User: I have a 90-residue minibinder designed against a SixA phosphatase family protein from Tessaracoccus.

The target is: MRCIFMRHAQAEDFSPTGDHDRRLTARGREQAAAAGELLQPLGVTHAYVSTAARTRETFELLGLNCAVEYLPNLHNTHHDGVLEALLSADTTPSGAALIVGHNPSMHSWAAELAQLSNAAEASDIAASFPTAALAAFNLPGATWESFLAGSLPQDVQLEYVRLR

The starting design is: MRRLTRAERLRFLRFLERLLSFAVRNANKDERKRDRMKRNIRRIIDRVDFDPDDRERLRRIIENTDDVEDMFRRLRRAVREIRERLERQQ

Here is the predicted structure of the unmutated complex.
């Protein structure tokens, strides 16, 4: 199984209609388009995206031709809350799954999987996971169902990381 | 699919118990969400490495419980009992 954790691109600090409606900055739009180029060859078949404006806009600008589900429970959540949100998903990915969300949950997942992989990048990922950061992992022998149940293999592989 | 170690199985059972608590809390909020959670929990039970007797116990709860919220509560109790038994065997 392959999964990719991505934090939304840079957003404006304030929205008069509330946090959920904060939109991407011009730089954030550039970050998302660049991340889309990097994601094209990774075989994403399904995306699971928070309903916040900044995560929706990030995903749209990736330009991926994949199935997408918008999940409100990916907003304002923590490590285990990501799997709770995915429990209500309608689809099962046939290839790589992309999760587009927020810190701390995206940072927490990327850091845990990088540590399990013993990748050289693990300390950098643990230190920060900035806007538009993404980390791609291979979980050999894992299924979507075992991942949803929190069962992680010991031989996790970090396949790609971008911390911009 | 490889066999889980004891430690991996305990982590899985603890997490599955938390997923079932989430499912109980959300069982009556949205019928589509409830049906999706039921489907995904059934897939987990069928496809993750359980002891065969434990899997059969969980499958019987799914088959014999018509009310979906009650099914989630019974599954959570069964998963807790399986985890507690495994912890005592240490």
């Amino acid at each position: 199984m392959r999964c990719i954790f991505m934090r939304h691109a840079q957003a404006e600090d304030f929205s008069p209609t509330g946090d959920h409606d904060r939109r991407l900055t011009a730089r954030g739009r550039e970050q998302a388009a660049a991340a889309g180029e990097l994601l094209q060859p990774l075989g994403v078949t399904h995306a699971y995206v928070s309903t916040a404006a900044r995560t929706r806009e990030t995903f749209e600008l990736l330009g991926l031709n994949c199935a997408v589900e918008y999940l409100p429970n990916l907003h304002n959540t923590h490590h285990d809350g990501v799997l709770e949100a995915l429990l209500s998903a309608d689809t099962t990915p046939s290839g790589a799954a992309l999760i587009v969300g927020h810190n701390p949950s995206m940072h927490s997942w990327a850091a845990e999987l990088a540590q399990l992989s013993n990748a050289a990048e693990a300390s950098d990922i643990a230190a920060s996971f900035p806007t538009a950061a993404l980390a791609a992992f291979n979980l050999p022998g894992a299924t979507w169902e075992s991942f949803l149940a929190g069962s992680l293999p010991q031989d996790v592989q970090l396949e790609y990381v971008r911390l911009r | 699919m490889r066999r889980l170690t004891r430690a991996e199985r305990l982590r899985f059972l603890r997490f599955l118990e938390r997923l079932l608590s989430f499912a109980v809390r959300n069982a009556n909020k949205d019928e589509r969400k409830r049906d999706r959670m039921k489907r995904n929990i059934r897939r987990i039970i069928d496809r993750v490495d359980f002891d065969p007797d434990d899997r059969e116990r969980l499958r019987r709860i799914i088959e014999n419980t018509d009310d979906v919220e009650d099914m989630f509560r019974r599954l959570r109790r069964a998963v807790r009992e399986i985890r507690e038994r495994l912890e005592r065997q240490q």

How does it sit?

Expert: Two binder helices lie against the target. On helix 1, F12, F15, L19 and F22 cover a patch that includes target L83, E84, L87 and A149, while R11 and R18 form salt bridges with target E112 and D80. Helix 2 runs along target L87 to T92 and reaches E145. All structures and outcomes here are computed, and none is measured.

User: Can you tell me whether E8L improves or worsens predicted binding? Binder E8, on helix 1, only grazes target L152 and Q154.

Expert: It worsens it greatly, leaving no reliable pose. Such light contacts don't explain the loss, though leucine may be ill suited to an exposed edge.

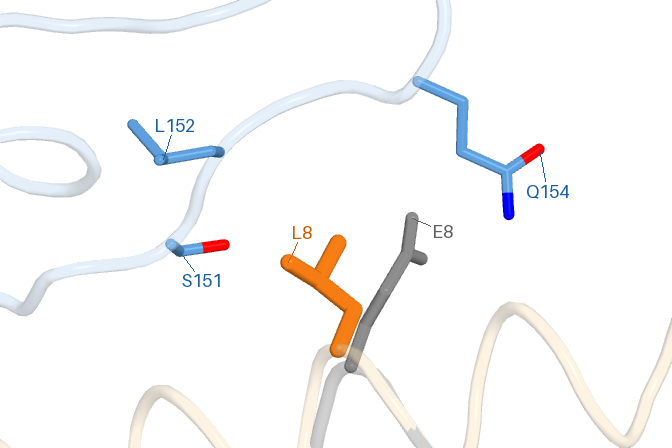
E8L laid onto the earlier pose near target S151, L152 and Q154, with the old side chain gray, the new one orange and target residues blue. Throughout, dashed lines are the polar contacts of just the one model drawn; some don't hold up in repeat predictions, and the text doesn't count them.

User: With R2Y, does the binder become less sticky in the model? R2 sits in the N-terminal loop and brushes target P153.

Expert: Yes, less sticky, and its placement becomes uncertain. A rigid ring may fit this edge less easily than a flexible arginine, but the contacts give little to go on.

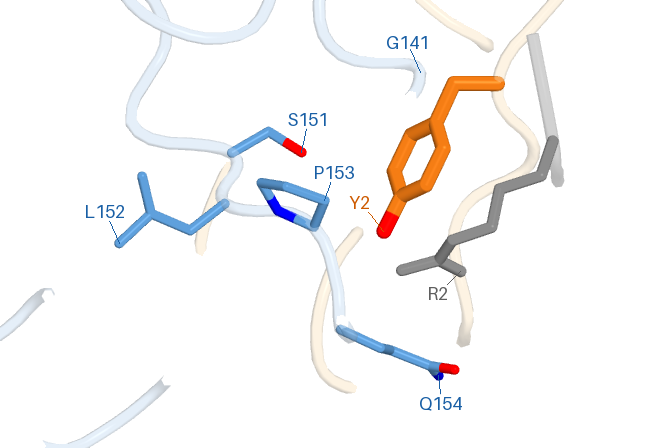
R2Y with target G141 and S151 to Q154.

User: Does R47Y push predicted affinity up or down? R47, on helix 2, rests against target E145 and forms a salt bridge with it.

Expert: Sharply down, with no dependable binding arrangement. Tyrosine cannot form the salt bridge and puts a bulky ring beside a carboxylate; either could matter.

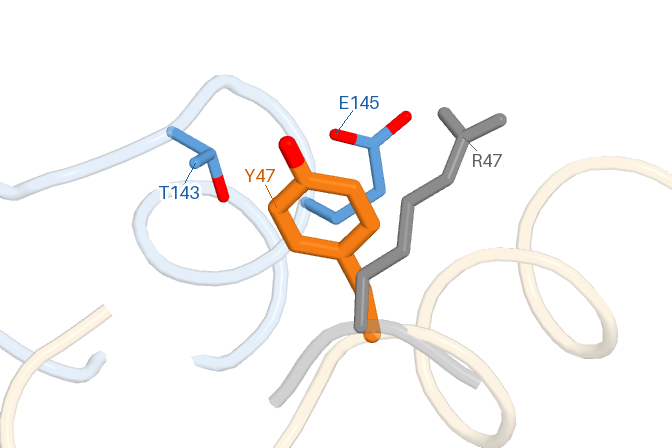
R47Y with target T143 and E145.

User: Does R47N, replacing that same partner of target E145, improve or worsen predicted binding?

Expert: It improves it, so R47N enters the parent sequence. N47 still touches E145, without a salt bridge. That charge pair is evidently dispensable, which suggests tyrosine's problem is its bulk and that a compact polar side chain suits this spot.

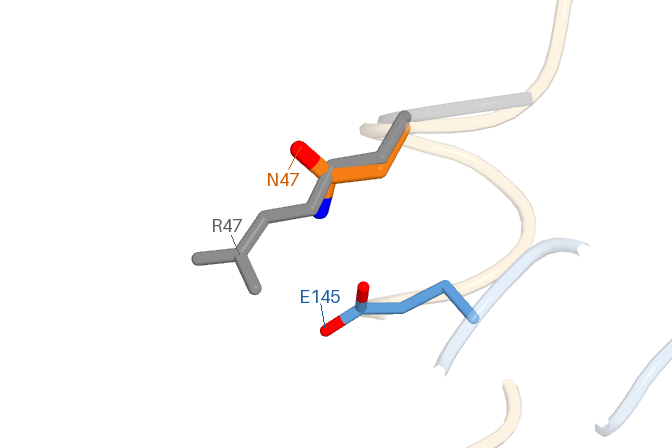
R47N with target E145.

User: Is the R39S variant predicted to be less sticky? R39, on helix 2, hydrogen bonds to the backbone of target A89 and D90 and forms a salt bridge with D90.

Expert: Yes, far less, and the model cannot place it reliably. Serine is uncharged and probably too short to reach the loop that arginine holds by both backbone and side chain.

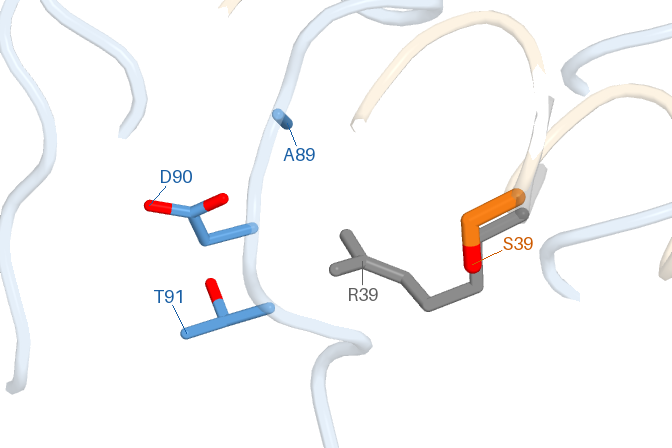
R39S with target A89, D90 and T91.

User: Which way does R43F move predicted affinity? In the parent sequence, R43 on helix 2 lies against target T92 and E145, with a hydrogen bond to the first and a salt bridge to the second.

Expert: Far down, without a trustworthy pose. Phenylalanine can make neither polar interaction, so it likely leaves both target side chains without a partner.

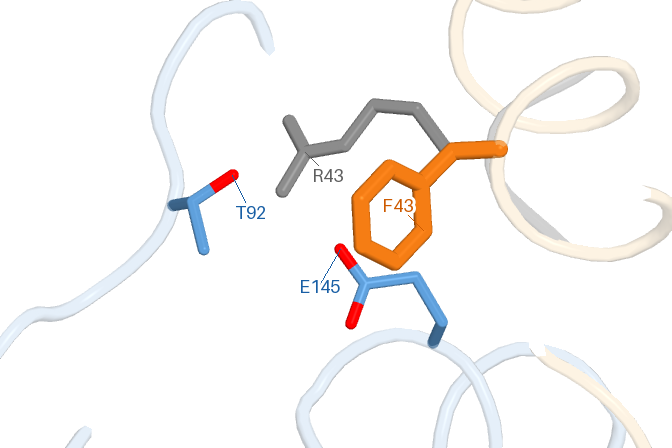
R43F laid onto the earlier pose, with target T92 and E145.

User: Can you tell me whether F12V helps or hurts predicted binding? F12, on helix 1, leans on target A149.

Expert: It helps, and F12V joins R47N in the parent sequence. V12 touches target S151 instead. Elsewhere, binder K33 gains a hydrogen bond to target N73, while binder V48 leaves target S146. The smaller side chain may let the helices settle more comfortably.

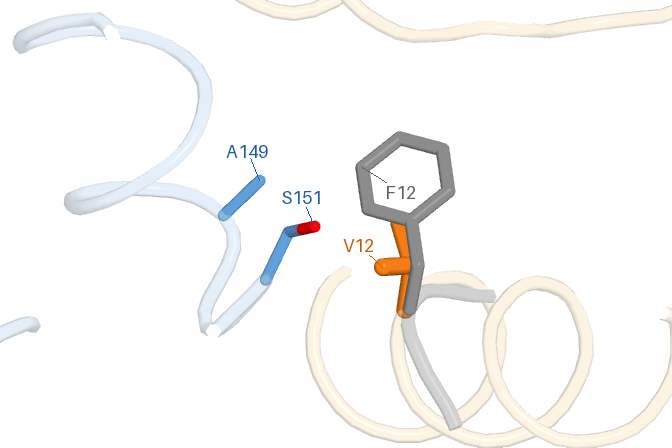
F12V with target A149 and S151.

User: With L4E, does the modelled binder lose stickiness? L4, in the N-terminal loop, barely reaches target S151.

Expert: Yes, a great deal, and no convincing pose emerges. That faint contact doesn't account for it. An added negative charge may be unwelcome near an acidic target, or leucine may support the binder's own fold.

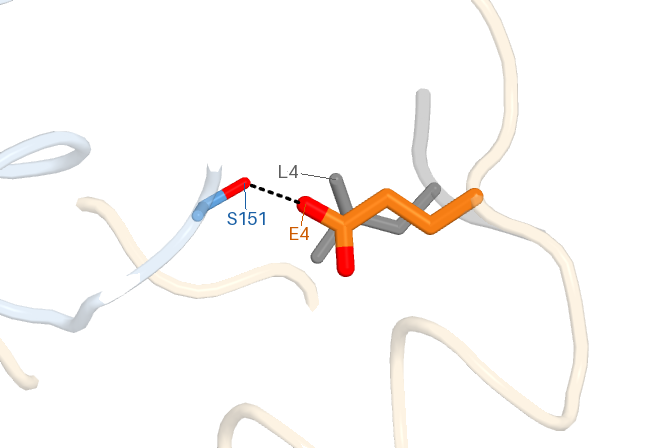
L4E with target S151.

User: I'd welcome your opinion on whether L19M raises or lowers predicted affinity. L19, on helix 1, sits against target E84 and L87.

Expert: It lowers it steeply. M19 keeps L87, leaves E84 and reaches target L83 and L148. Those hydrophobic contacts look reasonable and don't explain the drop, though branched leucine may fit better than flexible methionine.

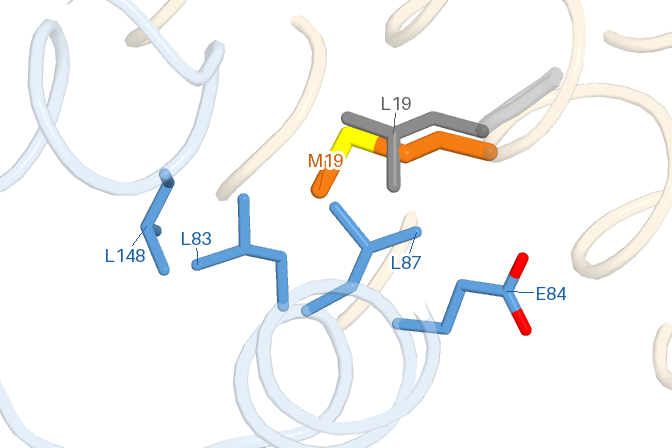
L19M with target L83, E84, L87 and L148.

User: Does I44L improve or worsen predicted binding? I44, on helix 2, now rests on target L148.

Expert: It worsens it badly, and the pose becomes unreliable. The two side chains are the same size but branch at different carbons, so shape probably matters here as well as hydrophobicity.

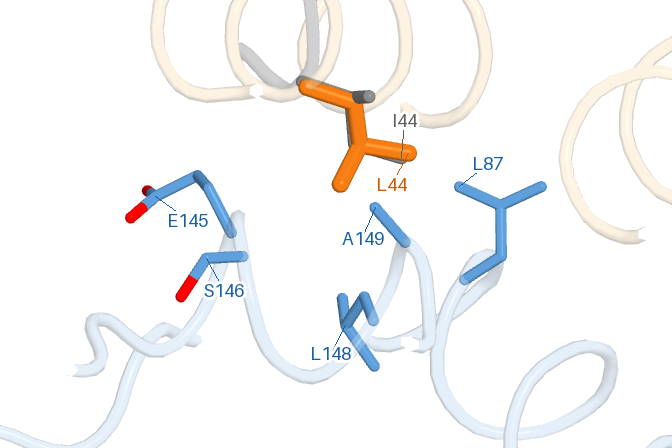
I44L with target L87, E145, S146, L148 and A149.

User: Is the F15N variant less sticky in the prediction? F15, on helix 1, covers target D80, L83, A149 and G150.

Expert: No, it becomes much stickier, and F15N is added to the parent sequence. N15 gives up D80 and L83, stays against A149 and G150, and hydrogen bonds to the backbone of target L148 and A149. Binder R11 gains a hydrogen bond to the target G150 backbone, and binder V12 and V48 pick up target A149 and S146, respectively. Helix ends expose backbone carbonyls, and the amide likely satisfies those on this target helix as a phenyl ring cannot.

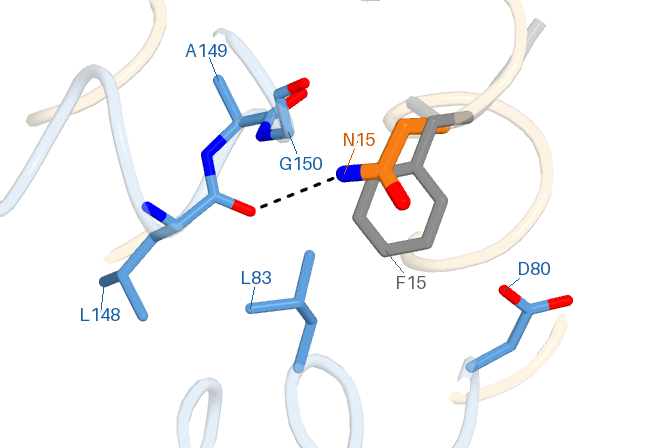
F15N with target D80, L83 and L148 to G150.

User: Does N15D, replacing the amide that bonds to the backbone of target L148 and A149, push predicted affinity up or down?

Expert: Far down. D15 touches only target G150, the backbone bonds vanish, and binder V12 loses target A149. Aspartate has nearly the same shape but cannot donate hydrogen bonds, and its charge probably repels the carbonyls. That points to the amide's donor group as the useful feature.

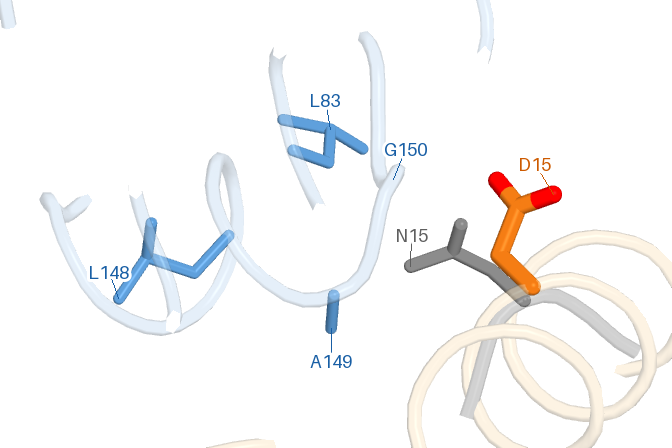
N15D with target L83 and L148 to G150.

User: Is predicted binding better or worse with F22Y? F22, on helix 1, contacts target N73 and E84.

Expert: Neither; it looks neutral, so F22 stays. Y22 keeps E84 and hydrogen bonds to N73, but binder K33 loses its own bond to N73. One bond seems simply to replace the other.

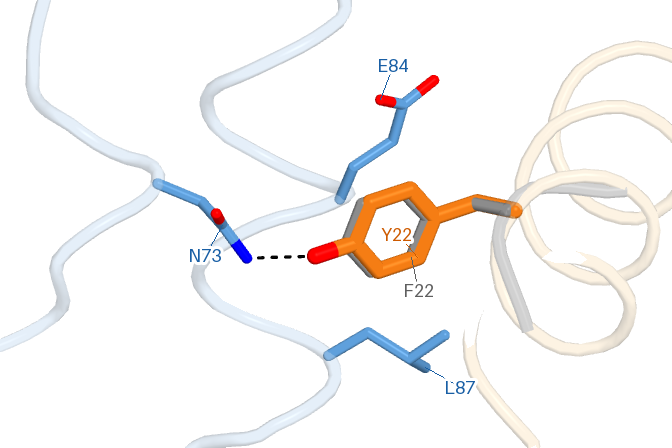
F22Y with target N73, E84 and L87.

User: With R25H, is the binder expected to be less sticky? R25, on helix 1, just skims target E84.

Expert: No, about equally sticky, and R25 is retained. H25 makes no lasting contact with the target, which suggests the arginine contributes little at this rim.

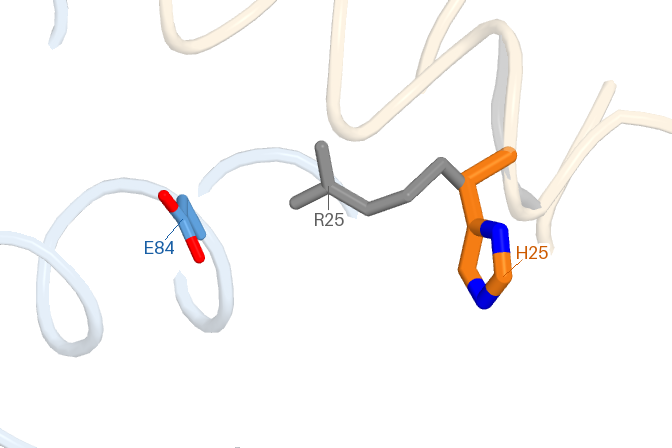
R25H with target E84.

User: Which way does N40H move predicted affinity? N40, on helix 2, hydrogen bonds to the backbone of target L87 and A89 and nestles against L87 and L148.

Expert: Strongly down. H40 keeps the A89 bond and touches both leucines, but loses the bond to L87. Binder R36 gains a bond to the target S88 backbone and binder I44 meets target E145, while binder V12, N15 and N47 lose target A149, G150 and E145, respectively. The larger ring probably cannot match the amide's geometry and shifts the whole interface.

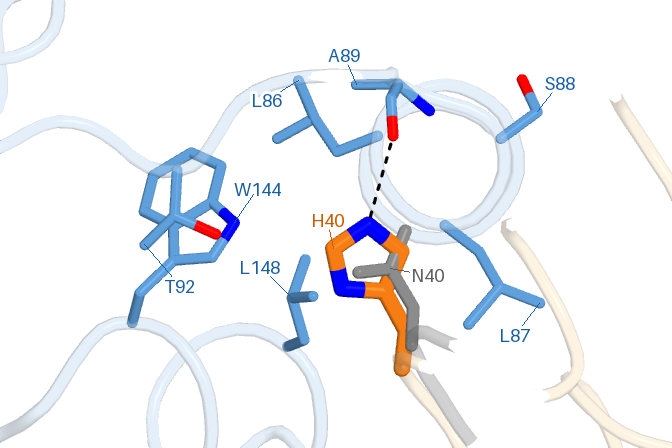
N40H with target L86 to A89, T92, W144 and L148.

User: Does R2A improve or worsen predicted binding? In the current parent sequence, loop residue R2 hydrogen bonds to target S151.

Expert: Neither, so R2 remains. A2 has no persistent target contact and binder V12 loses target A149, at no evident cost. The arginine seems dispensable, so the loss with R2Y may reflect the added ring, although that variant has a different parent sequence.

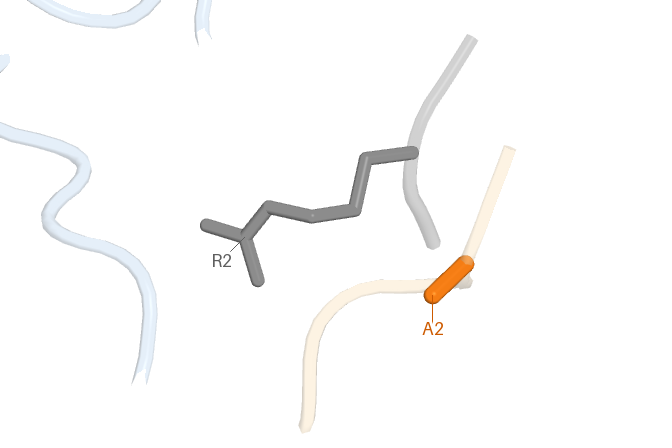
R2A with the old binder laid onto the new pose and no target residue close enough to draw.

User: Does A23L make the modelled binder less sticky? A23, on helix 1, only lightly touches target L87.

Expert: Yes, much less. L23 presses against L87, and binder L16 and I44 gain target A149 and E145, respectively. But binder M37 loses L87, V12 loses A149, and K33 loses its bond to target N73. Leucine appears to crowd a space that its neighbours already fill.

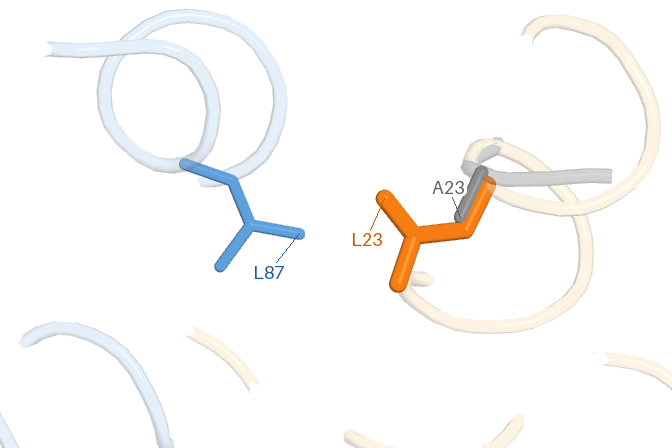
A23L with target L87.

User: Does L4M push predicted affinity up or down? L4 still only brushes target S151 from the N-terminal loop.

Expert: Neither direction, it seems, and L4 stays. M4 grazes S151 in the same way. Alongside L4E, tried on an earlier parent sequence, this suggests the position accepts another hydrophobic side chain more readily than a negative charge.

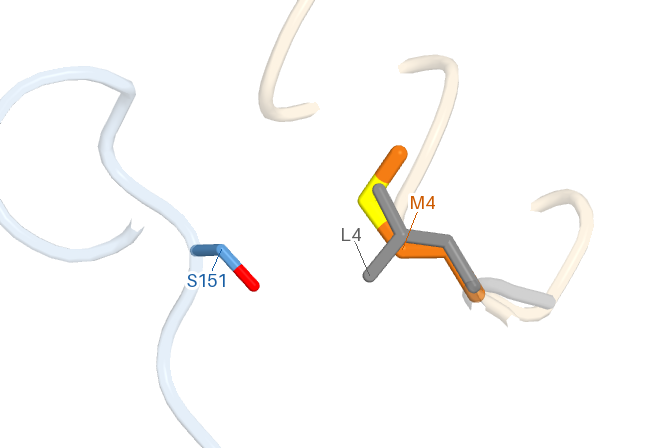
L4M with target S151.

User: Which design comes out best overall?

Expert: The one carrying R47N, F12V and F15N. It is predicted to bind far better than the starting design, with a confidently modelled interface.

Its sequence is: MRRLTRAERLRVLRNLERLLSFAVRNANKDERKRDRMKRNIRRIIDNVDFDPDDRERLRRIIENTDDVEDMFRRLRRAVREIRERLERQQ

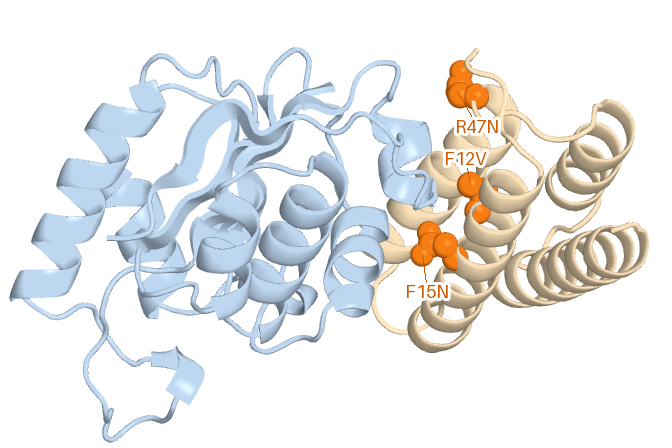
The whole final complex, with the target pale blue, the binder pale orange and side chains that differ from the start as orange spheres.

User: What does this target want from a binder?

Expert: The predictions favor a closely fitted hydrophobic centre flanked by hydrogen bonds to the target's backbone. Binder L19, M37, I41 and I44 cover the patch formed by target L83, L87, L148 and A149. Leucine is preferred at 19, isoleucine at 44 and a small residue at 23; even conservative changes at 19 and 44 are costly.

Asparagine is favored at binder positions 15 and 40, where it bonds to the backbone of target L148 and A149, and of L87 and A89, respectively. Arginine is favored at 39 for target D90 and at 43 for target T92 and E145. Binder R11 and R18 also pair with target E112 and D80, though no variant tests them. Compact side chains do better at 12 and 47, namely valine and asparagine, while 22 accepts phenylalanine or tyrosine.

The predictions argue against negative charge at binder positions 4 and 15, aromatic rings at 2, 12, 15, 40, 43 and 47, and leucine at 8 or 23. Gaining a contact is not enough to improve predicted binding if it displaces one that already fits.